# Substitutions in a minibinder against a DUF3489 protein

The target is a DUF3489 domain-containing protein from Roseobacteraceae.

Target sequence: MTEQQSQPLKTDHAKPRPSKLAGRTKSGELCKLLSRRSGATVAQLQSKLDWQPHTIRAAISRLRKAGVTIDLDRSGRSPRYRIVSHGADQ

Starting binder: NLYAYYRLRYLLRNGLPSAAAAQEAFELLVELANDYDRRMRRAGRRTRRLRRFLRLVDRASRMYEESGDTPAGRRRVLRAFRRAFRIIENQ

Co-folded model of the target and the binder:
Amino acid sequence: MTEQQSQPLKTDHAKPRPSKLAGRTKSGELCKLLSRRSGATVAQLQSKLDWQPHTIRAAISRLRKAGVTIDLDRSGRSPRYRIVSHGADQ
Amino acid sequence: NLYAYYRLRYLLRNGLPSAAAAQEAFELLVELANDYDRRMRRAGRRTRRLRRFLRLVDRASRMYEESGDTPAGRRRVLRAFRRAFRIIENQ
């Protein structure tokens, strides 16, 4: 079974940014973490992706620009980002 | 990365008149930060200037996250971005 490549996010997930921003290869992981019911804090994303906080926030900015609806819940100690699932629709 | 530098300078000079301009400026600032950090890491040099720049970029990213899409928020973001940019503007 070789369907691992069936996800056109392509093997490297996410394209590199023209800015030479490291970590774009982890954009698929970012989306996965943000798709969880609880979402993720910047600290959790930083730990999982090994990205600096400003890199995480810029990647989230790019997702929003691309049409993904990402909510920011500020009710806890740390802001928590979560993809609202309707953004998966065109 | 001369493109990101001059493009960001242009956007900051124009005062971030829209959410789109602020978003582009934010992404460029982060791009410059990562590029500078990578260059210095490869050179085996981590300077106080680089550390201060990265700290200001991180602070600016928090300001961007907090400020929402209001004119007042964009003004705060603009000041934070200009403060960070000033570190690298003075070679």
């Amino acid at each position: 079974m070789t369907e691992q490549q069936s996800q056109p996010l392509k093997t490297d997930h996410a394209k590199p940014r023209p800015s030479k921003l490291a970590g774009r290869t982890k954009s698929g992981e970012l989306c996965k973490l943000l798709s969880r019911r609880s979402g993720a804090t910047v600290a959790q994303l930083q730990s999982k992706l090994d990205w600096q906080p400003h890199t995480i926030r810029a990647a989230i900015s790019r997702l929003r620009k691309a049409g993904v609806t990402i909510d920011l819940d500020r009710s806890g100690r740390s802001p928590r980002y979560r993809i609202v699932s309707h953004g998966a629709d065109q | 990365n001369l493109y990101a530098y001059y493009r960001l300078r242009y956007l900051l000079r124009n005062g971030l008149p829209s959410a789109a301009a602020a978003q582009e400026a934010f992404e460029l600032l982060v791009e410059l930060a990562n590029d500078y950090d990578r260059r210095m890491r490869r050179a085996g040099r981590r300077t106080r200037r680089l550390r201060r720049f990265l700290r200001l970029v991180d602070r600016a990213s928090r300001m961007y996250e907090e400020s929402g899409d209001t004119p007042a928020g964009r003004r705060r973001v603009l000041r934070a971005f200009r403060r960070a940019f000033r570190i690298i503007e003075n070679q």

All structures and binding effects described here are computed predictions, not measurements.

## Round 1: Ala4→Leu

What does a larger hydrophobic side chain in helix 1 do to the starting binder?

Result: Ala4→Leu is predicted to stabilize the complex, and this design becomes the reference. Neither residue holds a contact with the target, so the benefit may be indirect, perhaps through the binder's own packing.

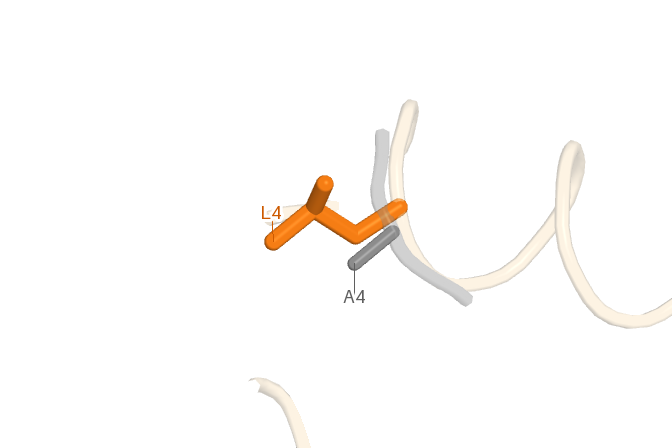
Ala4→Leu, with the old binder overlaid on the new pose and no target residue in range; close-ups show old side chains in gray, new in orange and target residues in blue. Here and below, any dashes link polar atoms that lie close in one sampled model; some don't hold up in repeat predictions, and the text doesn't count them.

## Round 2: Gln23→Glu + Ser61→Ala

What if helix 2 gains a negative charge while helix 3 loses a hydroxyl?

Result: This is a poorer predicted binder, so the reference stays. Glu23 trades hydrogen bonds to target Ser61 for a salt bridge with target Lys65. Binder Ala61 touches target Arg57 but loses serine's hydrogen bond to it. Either loss could be responsible.

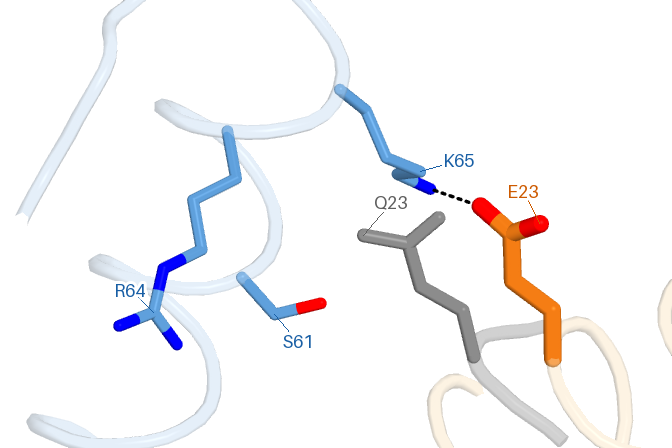
Gln23→Glu with target Ser61, Arg64 and Lys65.

## Round 3: Glu66→Arg

How does a charge reversal at the end of helix 3 fare?

Result: Glu66→Arg is expected to help, and it joins Leu4 in the reference. Both side chains only graze target Arg74, so the contacts leave the gain unexplained.

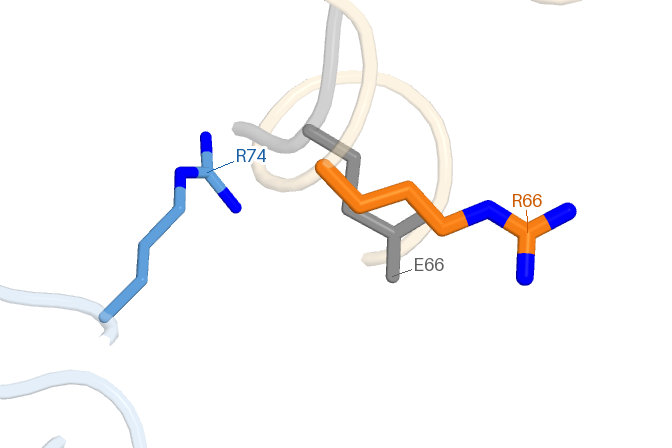
Glu66→Arg with target Arg74.

## Round 4: Arg62→His

What happens when a compact ring replaces a long, charged side chain in helix 3?

Result: Predicted binding is essentially unchanged, and the substitution is not kept. Binder Arg62 only brushes target Arg57, whereas histidine rests against it, and binder Asp58 gains a hydrogen bond to target His54. Added contacts need not improve a design.

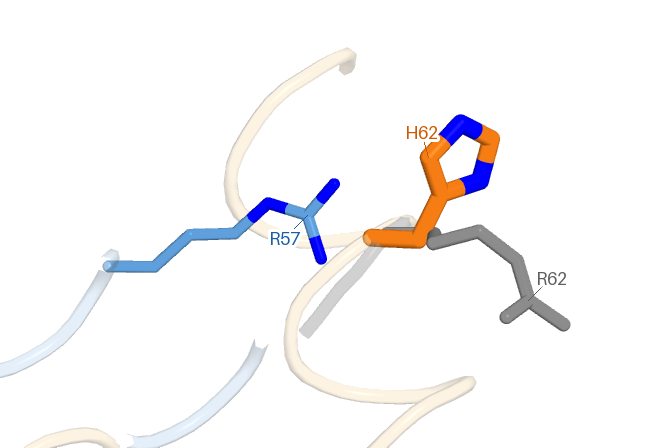
Binder Arg62→His with target Arg57.

## Round 5: Ala22→Glu

What follows from turning a helix 2 alanine into an acid?

Result: Ala22→Glu is expected to hurt and is dropped. Neither residue consistently reaches the target, so the contacts offer no explanation.

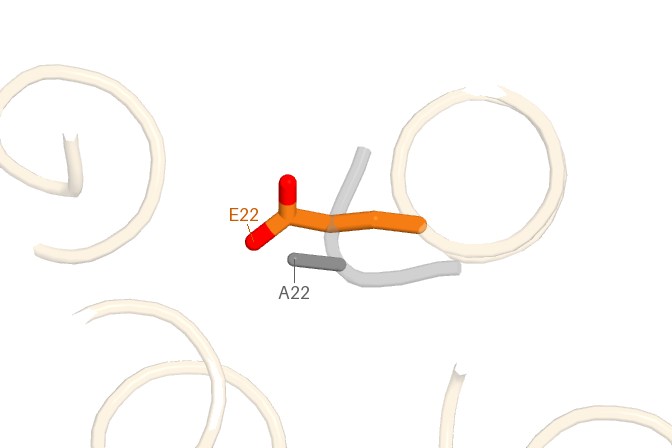
Ala22→Glu, with no target residue near enough to draw.

## Round 6: Asp58→Asn

Suppose a helix 3 side chain keeps its shape but loses its charge. What then?

Result: Asp58→Asn is predicted to destabilize the complex greatly, so aspartate stays. It only skims target Pro53, His54 and Arg57, while asparagine hydrogen-bonds to that arginine. A negative charge near this basic patch is probably worth more than the neutral bond.

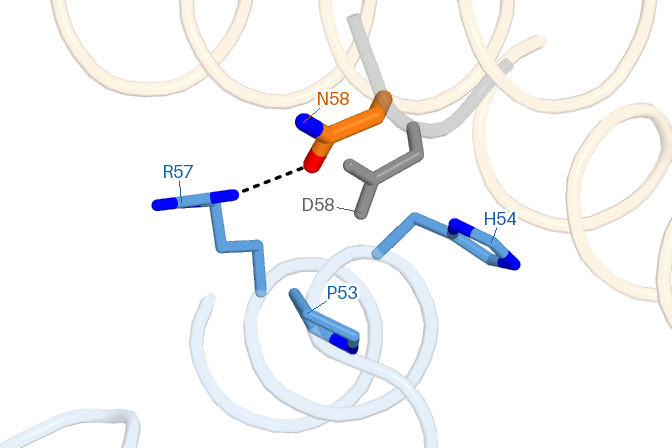
Asp58→Asn with target Pro53, His54 and Arg57.

## Round 7: Arg38→His

How does histidine compare with arginine in helix 2?

Result: Arg38→His gives a poorer predicted binder and is set aside. Neither residue has a lasting target contact to account for this. Histidine's weaker tendency to form helices is one possible cause.

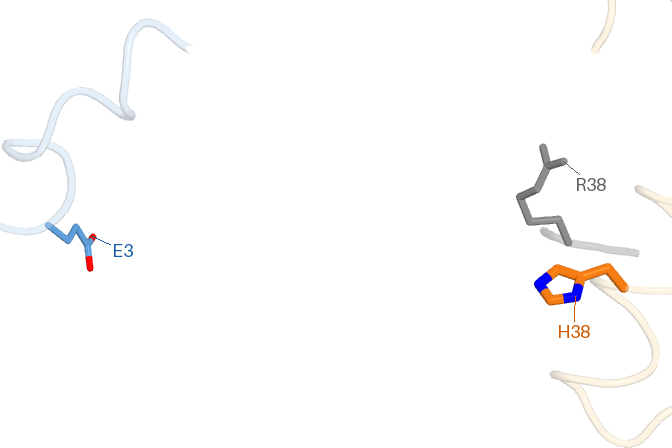
Arg38→His with target Glu3.

## Round 8: Glu27→Asp + Asn34→Asp

What comes of shortening one acid in helix 2 and adding another?

Result: The pair is expected to hurt badly, and neither substitution is kept. Glu27 touches target Ser61 and Arg62, hydrogen-bonds to the serine and forms a salt bridge with target Lys65; Asp27 loses all of this. Binder position 34 goes from grazing target His54 and Thr55 to hydrogen-bonding with both. The effects of the two substitutions cannot be separated here.

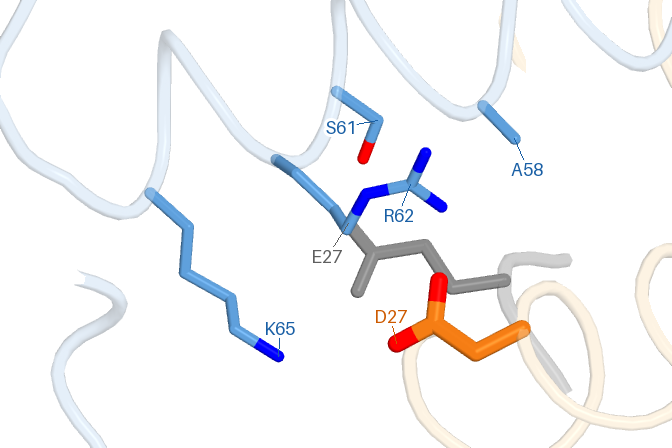
Glu27→Asp with target Ala58, Ser61, Arg62 and Lys65.

## Round 9: Glu27→Gln

And if that glutamate keeps its length but becomes neutral?

Result: Predicted binding is about the same, and the reference retains Glu27. Glutamine gives up the salt bridge with target Lys65 but hydrogen-bonds to target Arg62 and the backbone of target Ala58, which plausibly compensates.

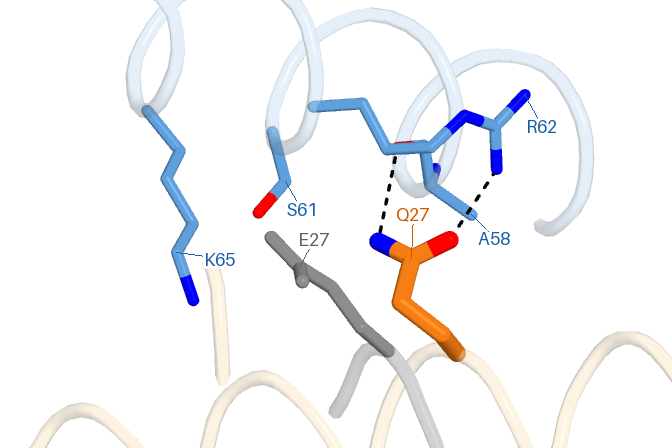
Glu27→Gln with target Ala58, Ser61, Arg62 and Lys65.

## Round 10: Glu65→Arg

What does a second charge reversal in helix 3 do, next to the first?

Result: Glu65→Arg makes a far poorer predicted binder and is discarded. Glu65 lies against target Arg57 and Tyr81, forming a salt bridge with the first and a hydrogen bond with the second, while its backbone bonds to target Arg74. The variant cannot be placed reliably on the target, so its contacts are unknown. Repulsion from target Arg57 is a likely cause.

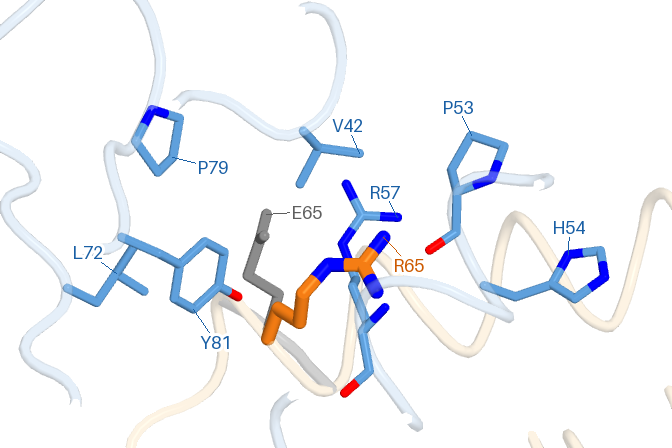
Glu65→Arg, with the variant overlaid on the earlier pose, beside target Val42, Pro53, His54, Arg57, Leu72, Pro79 and Tyr81.

## Round 11: Val57→Thr

What if a hydroxyl replaces a methyl group in helix 3?

Result: The substitution is predicted to destabilize the complex, so valine remains. Both residues sit against target His54, but with threonine the binder moves, its Arg62 approaches the like-charged target Arg57, and hydrogen bonds to target Ser61 are lost. A nonpolar side chain may seat the helix better.

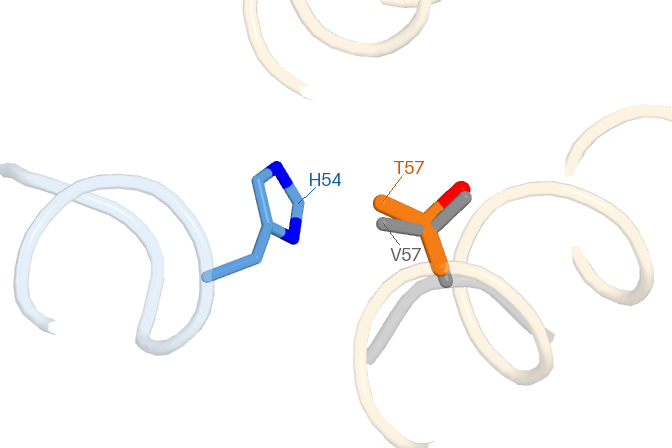
Val57→Thr with target His54.

## Round 12: Arg62→Leu

How does a hydrophobic residue fare at binder position 62?

Result: Arg62→Leu is expected to hurt and is not adopted. Leucine makes fuller contact with target Arg57 than arginine does. So does histidine, at no predicted cost, which suggests that this position prefers a polar group.

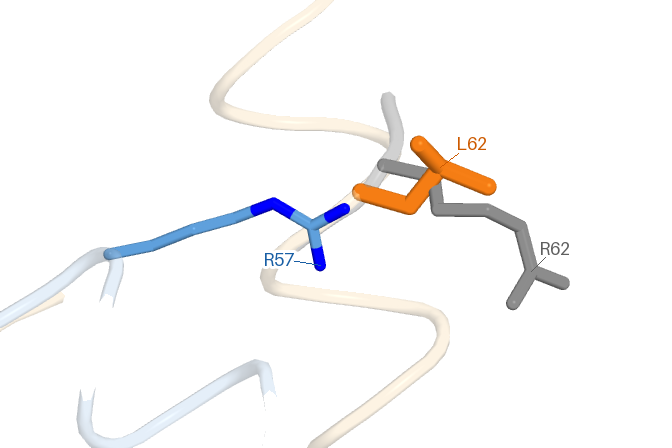
Binder Arg62→Leu with target Arg57.

## Round 13: Glu27→Asp + Arg62→Asn

What happens when the shorter acid in helix 2 comes with a small amide in helix 3?

Result: The pair yields a better predicted binder, which becomes the reference. The binder settles into a different position. Asp27 still touches target Ser61, but its salt bridge is with target Arg64 rather than Lys65. Asn62 hydrogen-bonds to target Arg57, which arginine only brushes. Binder Glu31 now reaches target Ala58 and Ser61, while binder Gln23 releases target Ser61 and Lys65. This round alone cannot divide the credit.

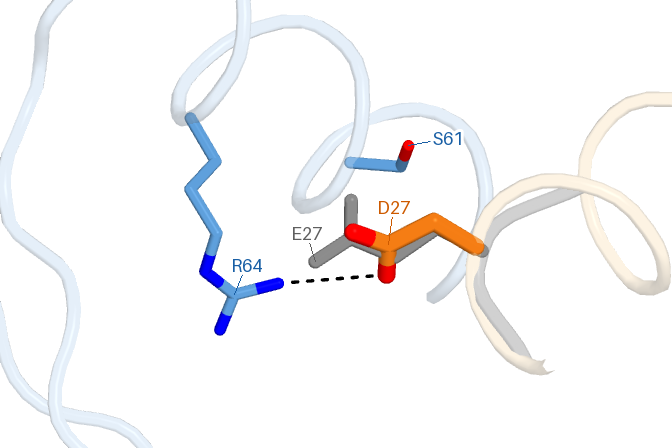
Glu27→Asp with target Ser61 and Arg64, the old binder overlaid on the new pose.

## Round 14: Ser67→Glu

What is the effect of an acid in the loop after helix 3?

Result: Ser67→Glu is predicted to destabilize the complex severely, and serine stays. Its backbone hydrogen bond to target Arg74 disappears in the variant, where glutamate finds no lasting partner. The binder also moves, separating its Asp27 from target Arg64. Serine may support a loop shape that presents the backbone for bonding.

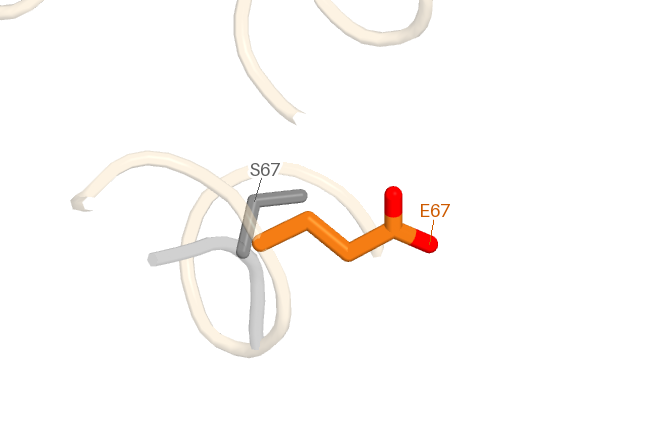
Ser67→Glu, the old binder overlaid on the new pose, with no target residue in range.

## Round 15: Asn62→Ile

How does a branched hydrocarbon compare with the helix 3 amide?

Result: Asn62→Ile is a much poorer predicted binder and is dropped. Isoleucine leans on target Arg57 but cannot replace the hydrogen bond. The binder repositions, and its Asp27 pairs with target Arg62 instead of Arg64. As with leucine, lost polarity may be to blame.

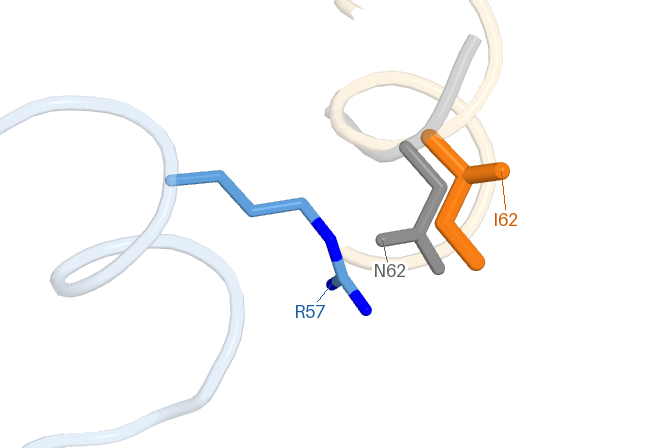
Asn62→Ile with target Arg57, the old binder overlaid on the new pose.

## Round 16: Leu28→Glu + Asp37→Gly

What if helix 2 gains an acid in one place and trades another for glycine?

Result: Predicted binding hardly changes, and the reference stands. Glu28 loses leucine's glancing contact with target Lys65, and Gly37 loses aspartate's hydrogen bond and packing with target His54. New contacts, including a hydrogen bond from binder Gln23 to target Arg64, may offset the losses.

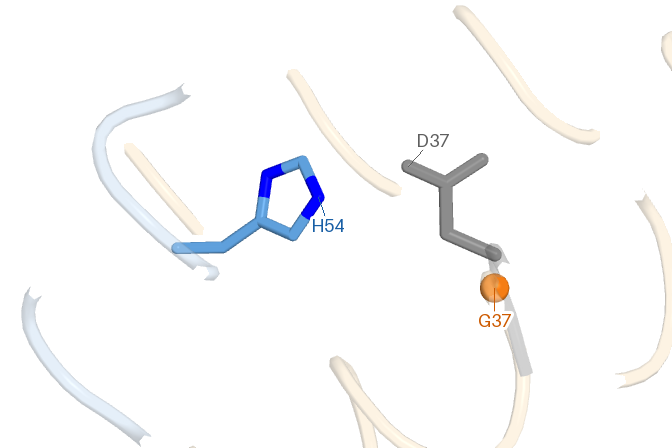
Asp37→Gly with target His54.

## Round 17: Asp27→Glu

With binder Asn62 in place, what does restoring the longer acid in helix 2 do?

Result: Asp27→Glu is expected to hurt greatly, so aspartate stays. The salt bridge switches from target Arg64 back to Lys65, the binder moves, and its Glu31 leaves target Ala58 and Ser61. This isolates Asp27 as important in this background, probably because its shorter reach favors the arrangement from round 13. Round 8 cautions that the benefit may depend on the accompanying substitutions.

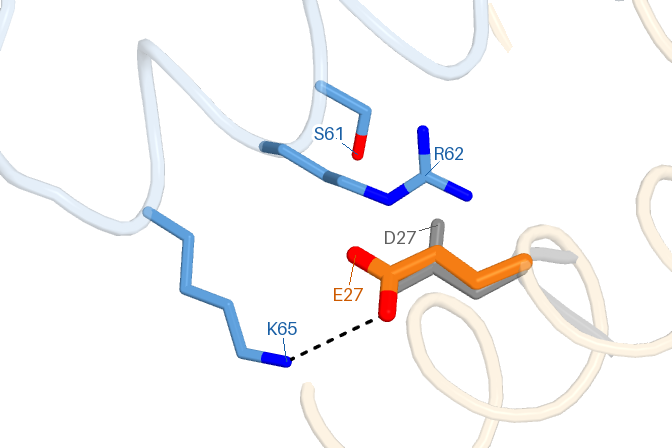
Asp27→Glu with target Ser61, Arg62 and Lys65, the old binder overlaid on the new pose.

## Ala4→Leu + Glu27→Asp + Arg62→Asn + Glu66→Arg

The best design, from round 13, carries these four substitutions. It is a far better predicted binder than the start, with a confidently modelled interface.

Final sequence: NLYLYYRLRYLLRNGLPSAAAAQEAFDLLVELANDYDRRMRRAGRRTRRLRRFLRLVDRASNMYERSGDTPAGRRRVLRAFRRAFRIIENQ

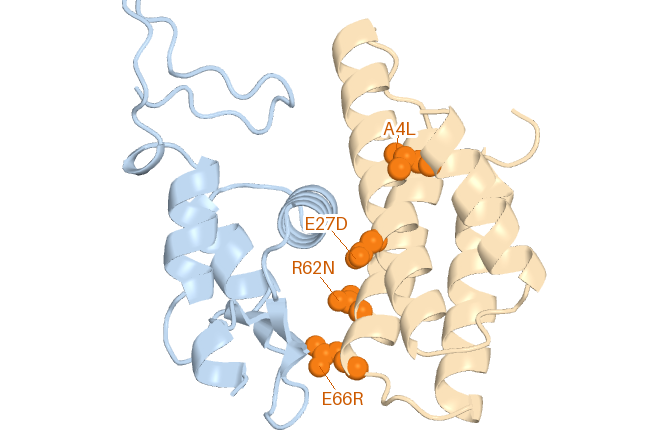
The final complex, with the target pale blue, the binder pale orange and the substituted side chains as orange spheres.

So what does this target want from a binder? The predictions favor acidic and polar side chains around target Arg57. On binder helix 3, Asp58 and Glu65 form salt bridges with it and Asn62 adds a hydrogen bond. Glu65 also meets target Leu72, Pro79 and Tyr81, while the backbones of binder Tyr64, Glu65 and Ser67 hold target Arg74.

On helix 2, they favor the short acid Asp27, in company with Asn62, facing target Arg64. Binder Phe26 and Val30 provide nonpolar surface against target Arg57, binder Glu31 engages target Ser61 and Lys65, and binder Asn34 bonds to target Thr55, though none of these four is varied alone. Binder Leu4, Ala22, Arg38 and Arg66 are preferred to the alternatives tried, for reasons the contacts do not settle.

The predictions argue against neutralizing binder Asp58, reversing the charge of Glu65, lengthening Asp27 in this arrangement, or placing an aliphatic residue at binder position 62, threonine at 57 or glutamate at 67.